# Antibody Recognition of a STAS Domain: A Case Study in Substitutions

The target is a STAS domain-containing protein from Desulfoluna, and the binder is an antibody Fv with a heavy and a light chain.

Target: MDSRLSGIAEKYRKNHLDGLGEEEILQDIFNLLEEVDEREKEISWAKRRIKELEREKKGESKVGRTRTAMWAIRGFTAENRLYVKMAGEFDYKGAKQFSNHILTVLDSLRSECDVIVDISRIRENGDKKNAFHIRKVACTLAQMNVSRVIRIAEGMPRGVKEMVDGIFEEVGLTIFDVSTLNDASDLLKKEKHHLRI

Starting design: VH: QVQLVQSGAEVKKPGASVKVSCKVSGYSINRYIIHWVRQAPGKGLEWMGGFGFWMPGPIYAQKFQGRVTMTEDTSTDTAYMELSSLRSEDTAVYYCATLDYYDDDDDDTAPWGQGTLVTVSS VL: QSVVTQPPSVSAAPGQKVTISCSGSSSDVGYLVFSWYQQLPGTAPKLLIYDDDDRPSGIPDRFSGSKSGTSATLGITGLQTGDEADYYCGTEDIGRGKAVFGGGTKLTVL

A model of the two together, with the target as the first chain:
Amino acid sequence: MDSRLSGIAEKYRKNHLDGLGEEEILQDIFNLLEEVDEREKEISWAKRRIKELEREKKGESKVGRTRTAMWAIRGFTAENRLYVKMAGEFDYKGAKQFSNHILTVLDSLRSECDVIVDISRIRENGDKKNAFHIRKVACTLAQMNVSRVIRIAEGMPRGVKEMVDGIFEEVGLTIFDVSTLNDASDLLKKEKHHLRI
Amino acid sequence: QVQLVQSGAEVKKPGASVKVSCKVSGYSINRYIIHWVRQAPGKGLEWMGGFGFWMPGPIYAQKFQGRVTMTEDTSTDTAYMELSSLRSEDTAVYYCATLDYYDDDDDDTAPWGQGTLVTVSS
Amino acid sequence: QSVVTQPPSVSAAPGQKVTISCSGSSSDVGYLVFSWYQQLPGTAPKLLIYDDDDRPSGIPDRFSGSKSGTSATLGITGLQTGDEADYYCGTEDIGRGKAVFGGGTKLTVL
């Protein structure tokens, strides 16, 4: 930051008080007070900015769990984005509840939203009954003219991937696979300027 | 609170058609398969078919294939069942229903409509 | 086409227990879920049991469901005269969106 504070600290570190005039000491005190005030203004601004960003990021959220699975869903109305994180093994009851939670959060978003889904922690699940709920979500996204579906799916089981990809292809949606959330963020910046006019 | 509200009773002649409506309130109709079930006087429940917006198309019971059409209007959250070539044995109460529990924090039901009496007589 | 069979009637005294069976004939029991409905005279049916053994809110725990193989059972304990009704089992083929009802069972509380 400003090196002025360092210079004042060096002066007083060596115990030069006997050699300092009253006016010089008072000026140093005022300079230190001014520096503290500037830092307090920066902290106050940062706190205010954080609250504004939290308000702009405000949205609907749903969390849920079963004995074998868990999920978190968050919609951001300002960015028109859906974030989904899923882990574990979904049975029919879990898939049903999860799909209803997604649809509830999507009600708070507009057409042409972005969807970011992290399924990197999903365990193998060959339950064909889950296709029913996946199709329900895919059709809803297609009706909303979803802008992008970005999937974080490092290590996803091949059977699950083929089922999901097949369903999304049937409704005319393309899934963009990435390895990390940072990769998803980069894709969102790049593709937004190229895909829509 | 999800509710299903059906259109009023109808009297039809043999050979005519009837179209029964089922309005979904509380949530979007897109969340559900809407099933149609009828019950003739003194008889049991008979499934006619079901349709959800996200399905490739309606699934009809074989007995009604070719005579029944199930549609939805998502802008009004309304399902329709149309039965053509009516006969006297089609006299029944016609219900719409979700037939399954659809879990939401505040909506823990599997609603049926109130029923629509269709009477087919000459 | 799937067929679901129920006894036409059962009876028991107030306070007793009764069971109502439902036998499915589908070749793939792993894709069927069973549900149970109560229909009081002059009313629409009401869901009692879904997903084989779960109860909706507001259904007392004296109503229970179970599944064994291709069969399902509705159990009612502590019978009350208000339980006198027709009871239907239904099956849903989750993979096909198809449903089937049994013929119904008339419960008489003597």
């Amino acid at each position: 930051m400003d090196s002025r504070l360092s210079g004042i600290a060096e002066k007083y570190r060596k115990n030069h008080l006997d050699g300092l005039g009253e006016e010089e000491i008072l000026q140093d005190i005022f300079n230190l007070l001014e520096e503290v005030d500037e830092r307090e203004k920066e902290i106050s601004w940062a706190k205010r900015r954080i609250k504004e960003l939290e308000r702009e990021k405000k949205g609907e959220s749903k969390v849920g769990r079963t004995r074998t699975a868990m999920w978190a869903i968050r919609g951001f109305t300002a960015e028109n984005r859906l974030y989904v994180k899923m882990a574990g093994e979904f049975d029919y009851k879990g898939a049903k509840q999860f799909s209803n939670h997604i649809l509830t959060v999507l009600d708070s978003l507009r057409s042409e939203c972005d969807v970011i889904v992290d399924i990197s922690r999903i365990r193998e699940n060959g339950d064909k009954k889950n296709a029913f709920h996946i199709r329900k979500v895919a059709c809803t996204l297609a009706q909303m003219n979803v802008s992008r579906v970005i999937r974080i799916a490092e290590g996803m089981p091949r059977g699950v991937k083929e089922m999901v990809d097949g369903i999304f292809e049937e409704v005319g949606l393309t899934i963009f696979d990435v390895s990390t959330l940072n990769d998803a963020s980069d894709l969102l910046k790049k593709e937004k300027h190229h895909l829509r006019i | 609170q999800v509710q299903l509200v059906q259109s009023g009773a109808e009297v039809k002649k043999p050979g005519a058609s009837v179209k029964v409506s089922c309005k979904v309130s509380g949530y979007s109709i897109n969340r559900y398969i809407i099933h149609w079930v009828r019950q003739a006087p003194g008889k049991g429940l008979e499934w006619m078919g079901g349709f959800g917006f996200w399905m490739p198309g309606p699934i009809y019971a074989q007995k009604f294939q070719g005579r029944v059409t199930m549609t939805e209007d998502t802008s009004t959250d309304t399902a329709y069942m149309e039965l053509s070539s009516l006969r006297s044995e089609d006299t029944a109460v016609y219900y719409c229903a979700t037939l399954d529990y659809y879990d939401d924090d505040d909506d823990d039901t599997a609603p049926w409509g109130q029923g629509t009496l269709v009477t087919v007589s000459s | 086409q799937s067929v679901v069979t129920q006894p036409p009637s059962v009876s028991a005294a107030p306070g007793q227990k009764v069971t109502i069976s439902c036998s499915g004939s589908s070749s793939d029991v792993g894709y069927l879920v069973f549900s149970w409905y109560q229909q009081l005279p002059g009313t629409a049916p009401k869901l009692l049991i879904y997903d084989d053994d779960d109860r909706p809110s507001g259904i007392p725990d004296r109503f229970s469901g179970s599944k064994s193989g291709t069969s399902a059972t509705l159990g009612i304990t502590g019978l009350q005269t208000g339980d006198e009704a027709d009871y239907y089992c239904g099956t849903e083929d989750i993979g096909r969106g198809k449903a089937v009802f049994g013929g119904g069972t008339k419960l008489t509380v003597l």

Every structure described here, and the direction of every change in binding, comes from computation and has not been checked by measurement. Residues are numbered sequentially along each chain.

## Step 1: light-chain Glu92 to Trp and Ile94 to Phe

Both substitutions fall in CDR-L3. Together they leave predicted affinity about the same, and the starting design stays the current lead. Light-chain Ile94 packs on target Tyr92 and Lys129; Phe94 keeps both and adds target Phe132. Glu92 has no steady contact, and Trp92 only grazes Phe132. Meanwhile heavy-chain Tyr101 loses its backbone hydrogen bond to target Lys96, and light-chain Tyr31 loses its packing on Lys129. The gains and losses may roughly cancel.

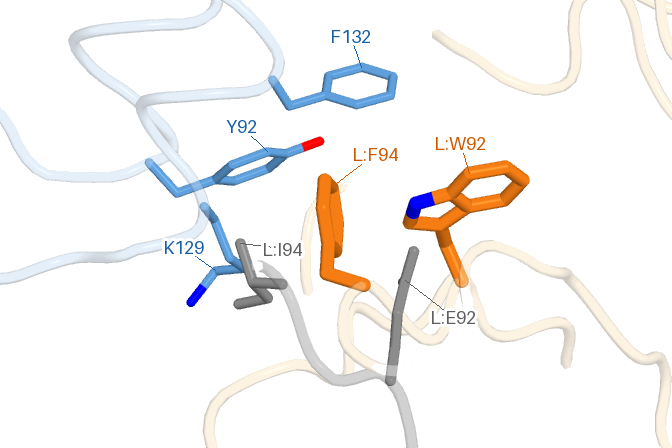
Light-chain Glu92 to Trp and Ile94 to Phe, with the old side chains in gray, the new in orange, and target Tyr92, Lys129 and Phe132 in blue. Throughout, dashed lines are the polar contacts of just the one model drawn; the text counts only contacts that most of the models share.

## Step 2: heavy-chain Gly52 to Leu

This substitution in CDR-H2 makes a far poorer predicted binder, so it is dropped. Gly52 itself has no steady contact with the target, but its neighbors Phe53 and Trp54 do, packing on target residues that include Lys136 and Cys139. With Leu52 the model finds no dependable placement on the target. A likely reason is size: glycine has no side chain, and leucine's bulk may disturb the loop that presents those two aromatics.

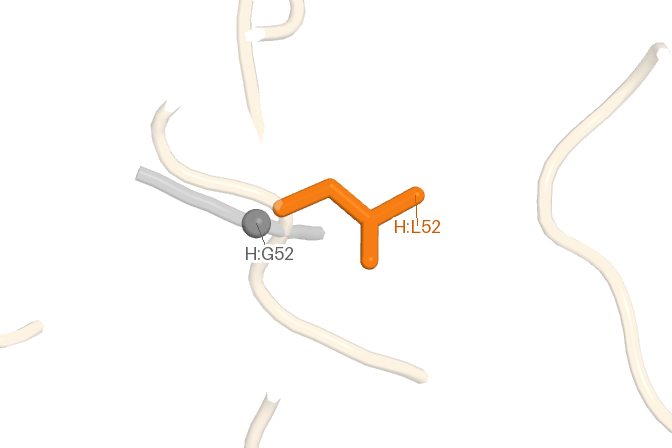
Heavy-chain Gly52 to Leu, with no target residue close enough to be drawn.

## Step 3: heavy-chain Arg31 to Tyr and light-chain Asp54 to Glu

One substitution is in CDR-H1, the other in CDR-L2. The pair is a far poorer predicted binder, and the current lead is unchanged. In the lead, heavy-chain Arg31 packs on target Leu103 and Thr104, hydrogen-bonds to Thr104, forms a salt bridge with Asp107, and makes a backbone hydrogen bond to Lys136. Light-chain Asp54 forms a salt bridge with target Lys93. Neither new residue has a reliable modelled position. Tyrosine cannot replace arginine's positive charge opposite Asp107, whereas glutamate keeps aspartate's negative charge, but the two effects are not separated here.

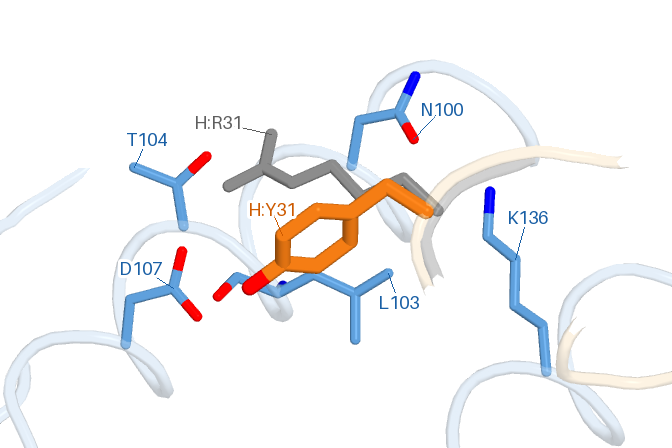
Heavy-chain Arg31 to Tyr, laid onto the earlier design's pose, near target Asn100, Leu103, Thr104, Asp107 and Lys136.

## Step 4: heavy-chain Arg31 to Pro

Predicted affinity is far lower with this single substitution, and Arg31 is retained. The same CDR-H1 arginine is now tested alone, and the modelled complex again loses its dependable placement. Proline is uncharged, so it cannot form the salt bridge with target Asp107; that loss probably contributes.

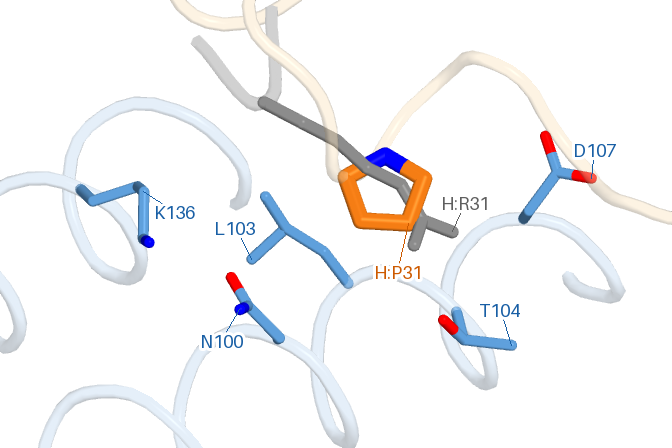
Heavy-chain Arg31 to Pro, near target Asn100, Leu103, Thr104, Asp107 and Lys136.

## Step 5: heavy-chain Arg31 to Gly

Glycine at this position also gives a far poorer predicted binder, and the lead does not change. Removing the side chain takes away both the charge that faces target Asp107 and the bulk that packs on Leu103 and Thr104. Again no trustworthy placement emerges, which is consistent with the arginine side chain being an important anchor.

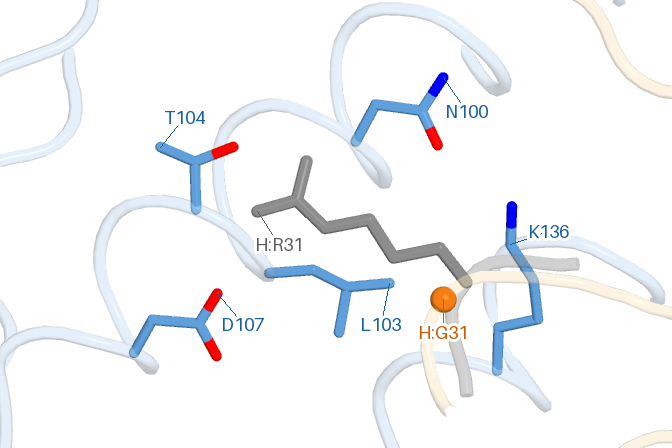
Heavy-chain Arg31 to Gly, near target Asn100, Leu103, Thr104, Asp107 and Lys136.

## Step 6: light-chain Asp51 to Thr and Ile94 to Phe

These substitutions sit in CDR-L2 and CDR-L3. The combination is a far poorer predicted binder and is not carried forward. Asp51 packs on target Lys93 and forms a salt bridge with Lys96, while Ile94 packs on Tyr92 and Lys129. Neither replacement is placed with confidence. Threonine has no charge to offer Lys96. Because Phe94 is tolerated beside Trp92 in Step 1, suspicion falls on position 51, though Thr51 is never tested alone.

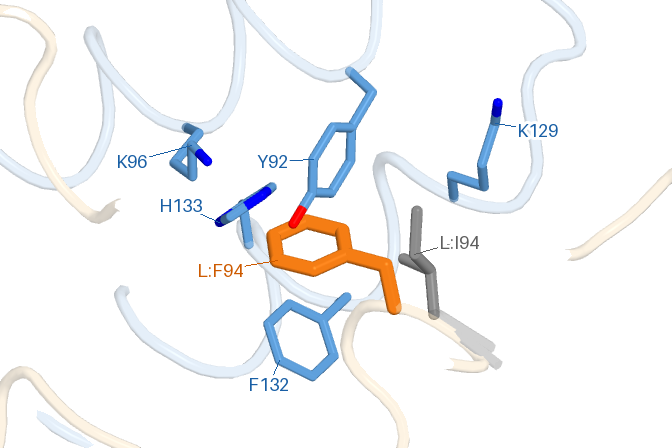
Light-chain Ile94 to Phe, laid onto the earlier design's pose, near target Tyr92, Lys96, Lys129, Phe132 and His133.

## Step 7: heavy-chain Ile33 to Met

This CDR-H1 substitution is a better predicted binder, and it becomes the current lead. The contacts do not explain why. Ile33 packs on target Phe132, yet Met33 touches it only lightly. Elsewhere, heavy-chain Arg31 stops packing on Thr104 and Phe53 stops packing on Gln143. What can be said is that one nonpolar side chain replaces another at a spot facing an aromatic residue.

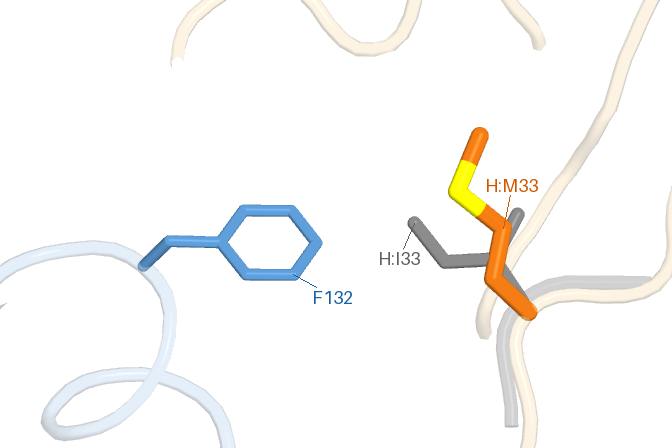
Heavy-chain Ile33 to Met, near target Phe132.

## Step 8: heavy-chain Arg31 to Leu and Tyr32 to Glu

Two neighbors in CDR-H1 change, and the result is a far poorer predicted binder; the Met33 design remains the lead. There, Arg31 packs on target Leu103, pairs with Asp107 and makes a backbone hydrogen bond to Lys136, while Tyr32 lightly touches Lys136. Neither new residue settles into a credible position. Leucine could still offer a nonpolar surface to Leu103 but has no charge for Asp107. The part played by Glu32 cannot be isolated.

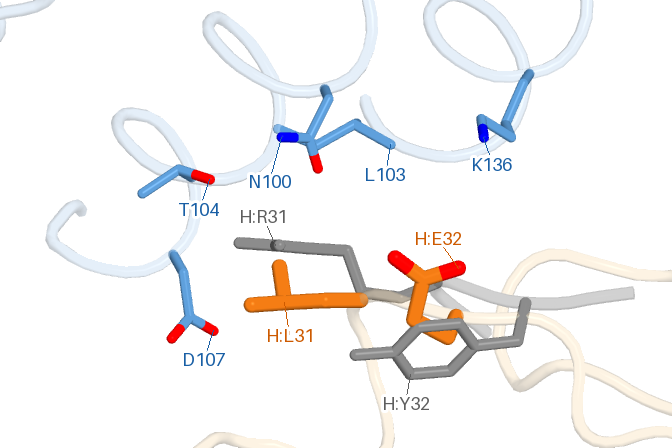
Heavy-chain Arg31 to Leu and Tyr32 to Glu, near target Asn100, Leu103, Thr104, Asp107 and Lys136.

## Step 9: light-chain Gly30 to Asp

Predicted affinity is about the same after this CDR-L1 substitution, and the lead stands. Gly30 has no steady contact in the lead. Asp30 makes a hydrogen bond to target Lys129, but through its backbone, not its new acidic side chain. That may be why the added negative charge brings no visible benefit.

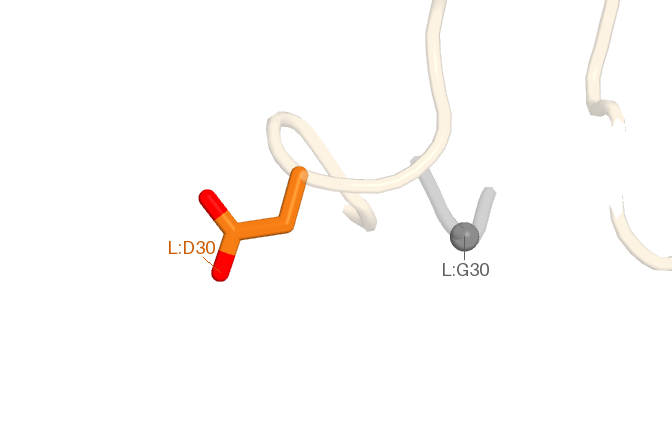
Light-chain Gly30 to Asp, with the old binder laid onto the new pose and no target residue close enough to be drawn.

## Step 10: light-chain Glu92 to Tyr

Here the substitution in CDR-L3 is neutral by prediction, so the current lead is kept. Neither Glu92 nor Tyr92 of the light chain makes steady contact with the target. A side chain that does not reach the partner has little chance to change the interface, whether it is charged or aromatic.

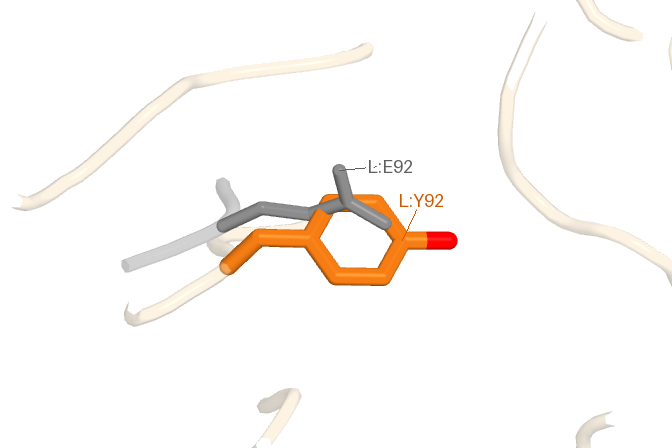
Light-chain Glu92 to Tyr, with no target residue close enough to be drawn.

## Step 11: heavy-chain Tyr101 to His

Swapping this CDR-H3 tyrosine for histidine leaves the design roughly level with the lead, which is unchanged. Both side chains make only light contact with target Lys96 and Asn100. Heavy-chain Arg31 gains a hydrogen bond to the backbone of Asn100, without any clear predicted advantage. The similar, slight contacts before and after fit the neutral result.

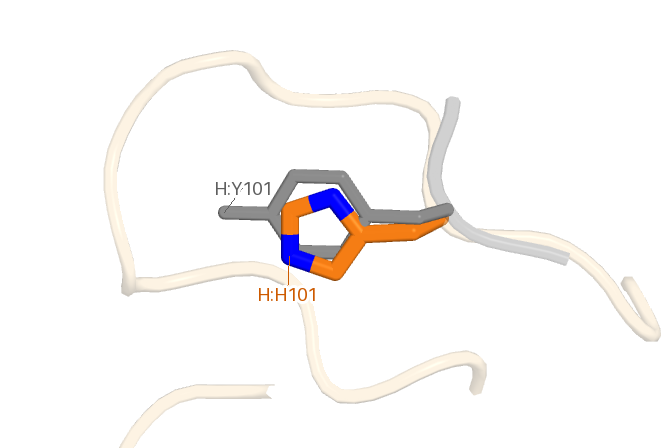
Heavy-chain Tyr101 to His, with no target residue close enough to be drawn.

## Step 12: heavy-chain Arg31 to Ile and light-chain Ile94 to Pro

This pair, in CDR-H1 and CDR-L3, is a far poorer predicted binder and is set aside. Arg31 again gives up its packing on target Leu103 and its salt bridge with Asp107, and Ile94 its packing on Tyr92 and Lys129. The model places neither replacement reliably. Loss of the arginine's charge is a probable factor, given Steps 4 and 5, but Pro94 may also do harm.

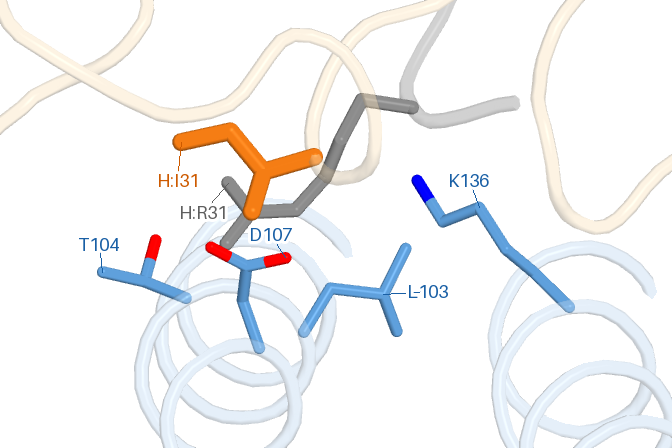
Heavy-chain Arg31 to Ile, near target Leu103, Thr104, Asp107 and Lys136.

## Step 13: heavy-chain Thr109 to Ser and light-chain Arg96 to Leu

With one substitution in CDR-H3 and one in CDR-L3, predicted affinity is essentially unchanged, and the lead holds. None of the four residues, old or new, has a steady contact with the target, which suits a neutral outcome. Heavy-chain Met55 does begin to pack on target Phe132, but that contact brings no evident gain here.

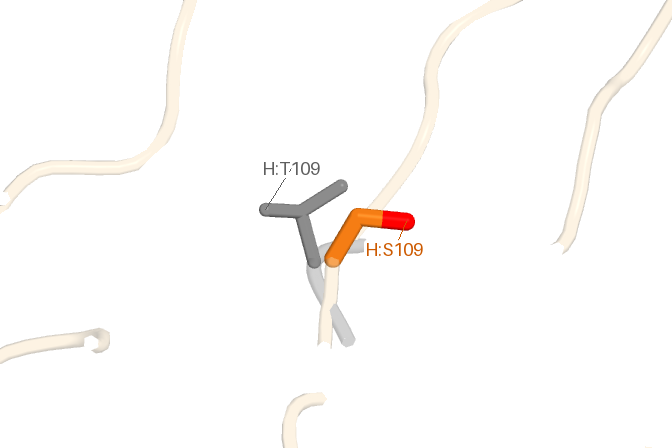
Heavy-chain Thr109 to Ser, with no target residue close enough to be drawn.

## Step 14: light-chain Ile94 to Phe and Gly95 to Arg

These adjacent CDR-L3 substitutions give a design about equal to the lead, so nothing is carried forward. Phe94 keeps the packing on target Tyr92 and Lys129 and adds Phe132. Gly95 touches Lys129 lightly, whereas Arg95 has no steady contact; two positive charges would not be expected to attract. Light-chain Gly30 gains a backbone hydrogen bond to Lys129 and Val33 packs on it, while Tyr31 lets it go.

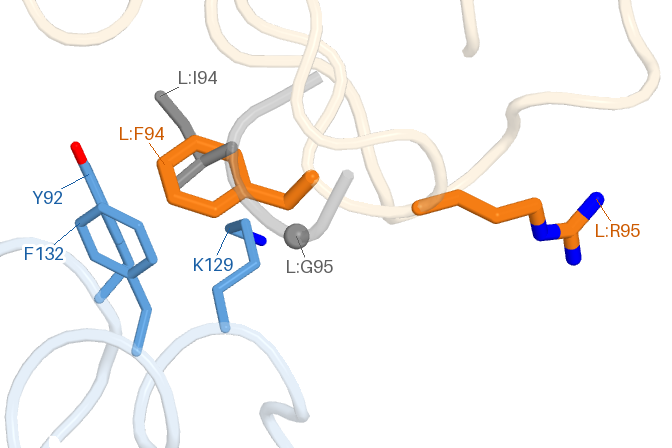
Light-chain Ile94 to Phe and Gly95 to Arg, near target Tyr92, Lys129 and Phe132.

## Step 15: heavy-chain Tyr32 to Met and Tyr101 to Gln

Together, these substitutions in CDR-H1 and CDR-H3 make a poorer predicted binder, and the lead is kept. Met32 loses the light touch on target Lys136, while Gln101 still brushes Lys96 and Asn100. The whole pose shifts: heavy-chain Asn30 loses its hydrogen bond to Gln143, Arg31 its backbone hydrogen bond to Lys136, and Phe53 its packing on Cys139. These losses may outweigh new packing by Arg31 on Asp107 and light-chain Tyr31 on Lys128. Neither substitution can be blamed individually.

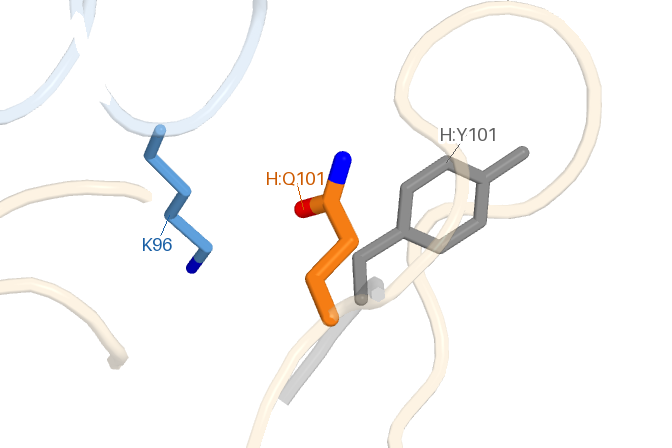
Heavy-chain Tyr101 to Gln, near target Lys96.

## Step 16: light-chain Ile94 to Leu

Leucine at this CDR-L3 position is a better predicted binder, and the design becomes the current lead, now with Met33 and Leu94. Leu94 keeps the packing on target Tyr92 and Lys129 and adds Phe132. Phe94 does the same in Steps 1 and 14 without a gain, so that contact alone is not a sufficient explanation. Light-chain Asp28 also forms a salt bridge with Lys128, an attraction between opposite charges that may help.

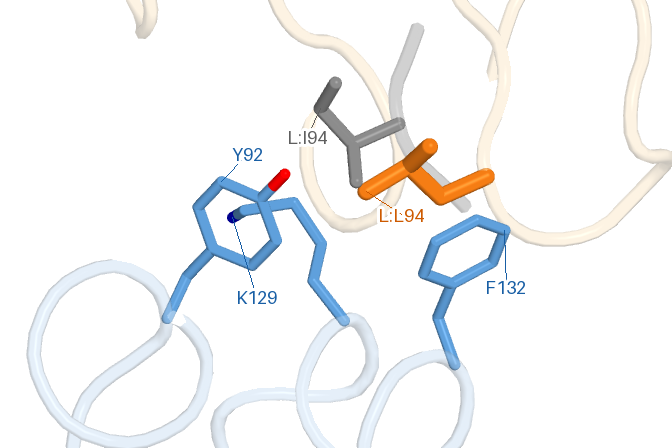
Light-chain Ile94 to Leu, near target Tyr92, Lys129 and Phe132.

## Step 17: heavy-chain Met55 to Ile and Pro56 to Ala

This CDR-H2 pair is a better predicted binder than the current lead and replaces it. Met55 has no steady contact in that lead, whereas Ile55 packs on target Phe132. Nonpolar contact with an aromatic ring may contribute, although Met55 gains similar packing in Step 13 without benefit. Neither Pro56 nor Ala56 contacts the target steadily, and the pair's effect cannot be divided.

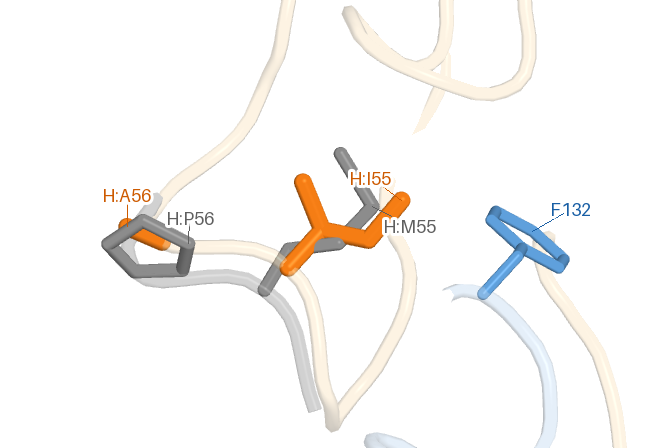
Heavy-chain Met55 to Ile and Pro56 to Ala, near target Phe132.

## The final design

The best design carries heavy-chain Met33, Ile55 and Ala56 and light-chain Leu94. It is a far better predicted binder than the starting design, with moderate confidence in its modelled interface.

Final design: VH: QVQLVQSGAEVKKPGASVKVSCKVSGYSINRYMIHWVRQAPGKGLEWMGGFGFWIAGPIYAQKFQGRVTMTEDTSTDTAYMELSSLRSEDTAVYYCATLDYYDDDDDDTAPWGQGTLVTVSS VL: QSVVTQPPSVSAAPGQKVTISCSGSSSDVGYLVFSWYQQLPGTAPKLLIYDDDDRPSGIPDRFSGSKSGTSATLGITGLQTGDEADYYCGTEDLGRGKAVFGGGTKLTVL

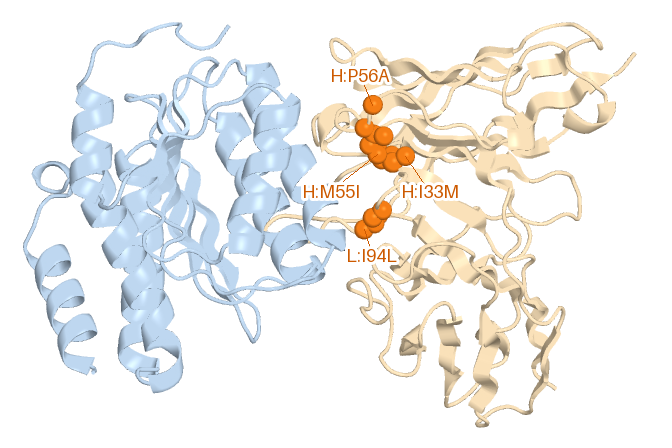
The whole final complex, with the target in pale blue, the binder in pale orange, and side chains that differ from the start as orange spheres.

## What this target wants from a binder

The predictions favor arginine at heavy-chain position 31, where it packs on target Leu103 and pairs with Asp107. Every replacement tried there fares far worse, including proline and glycine on their own. Beside it, heavy-chain Phe53 and Trp54 supply aromatic packing around Phe132 and Cys139, and Gly52 is best left small.

Around target Phe132, nonpolar side chains are favored: methionine at heavy-chain 33, leucine at light-chain 94 and, less certainly because Ala56 came with it, isoleucine at heavy-chain 55. Phenylalanine at light-chain 94 offers no clear advantage.

The target's lysines call for acids. Light-chain Asp51, Asp53 and Asp54 face Lys93 and Lys96, Asp28 meets Lys128, and heavy-chain Asp100 pairs with Lys96. Replacing Asp51 with an uncharged residue looks risky, though it was only tried in a pair. Positive charge near this patch, such as light-chain Lys67 close to Lys129, is a feature to avoid adding to, as is further acid near Glu60, where heavy-chain Asp106 already sits. Changes at positions without steady contact, such as light-chain 92, mostly make little predicted difference, but Gly52 shows that such a position can still matter.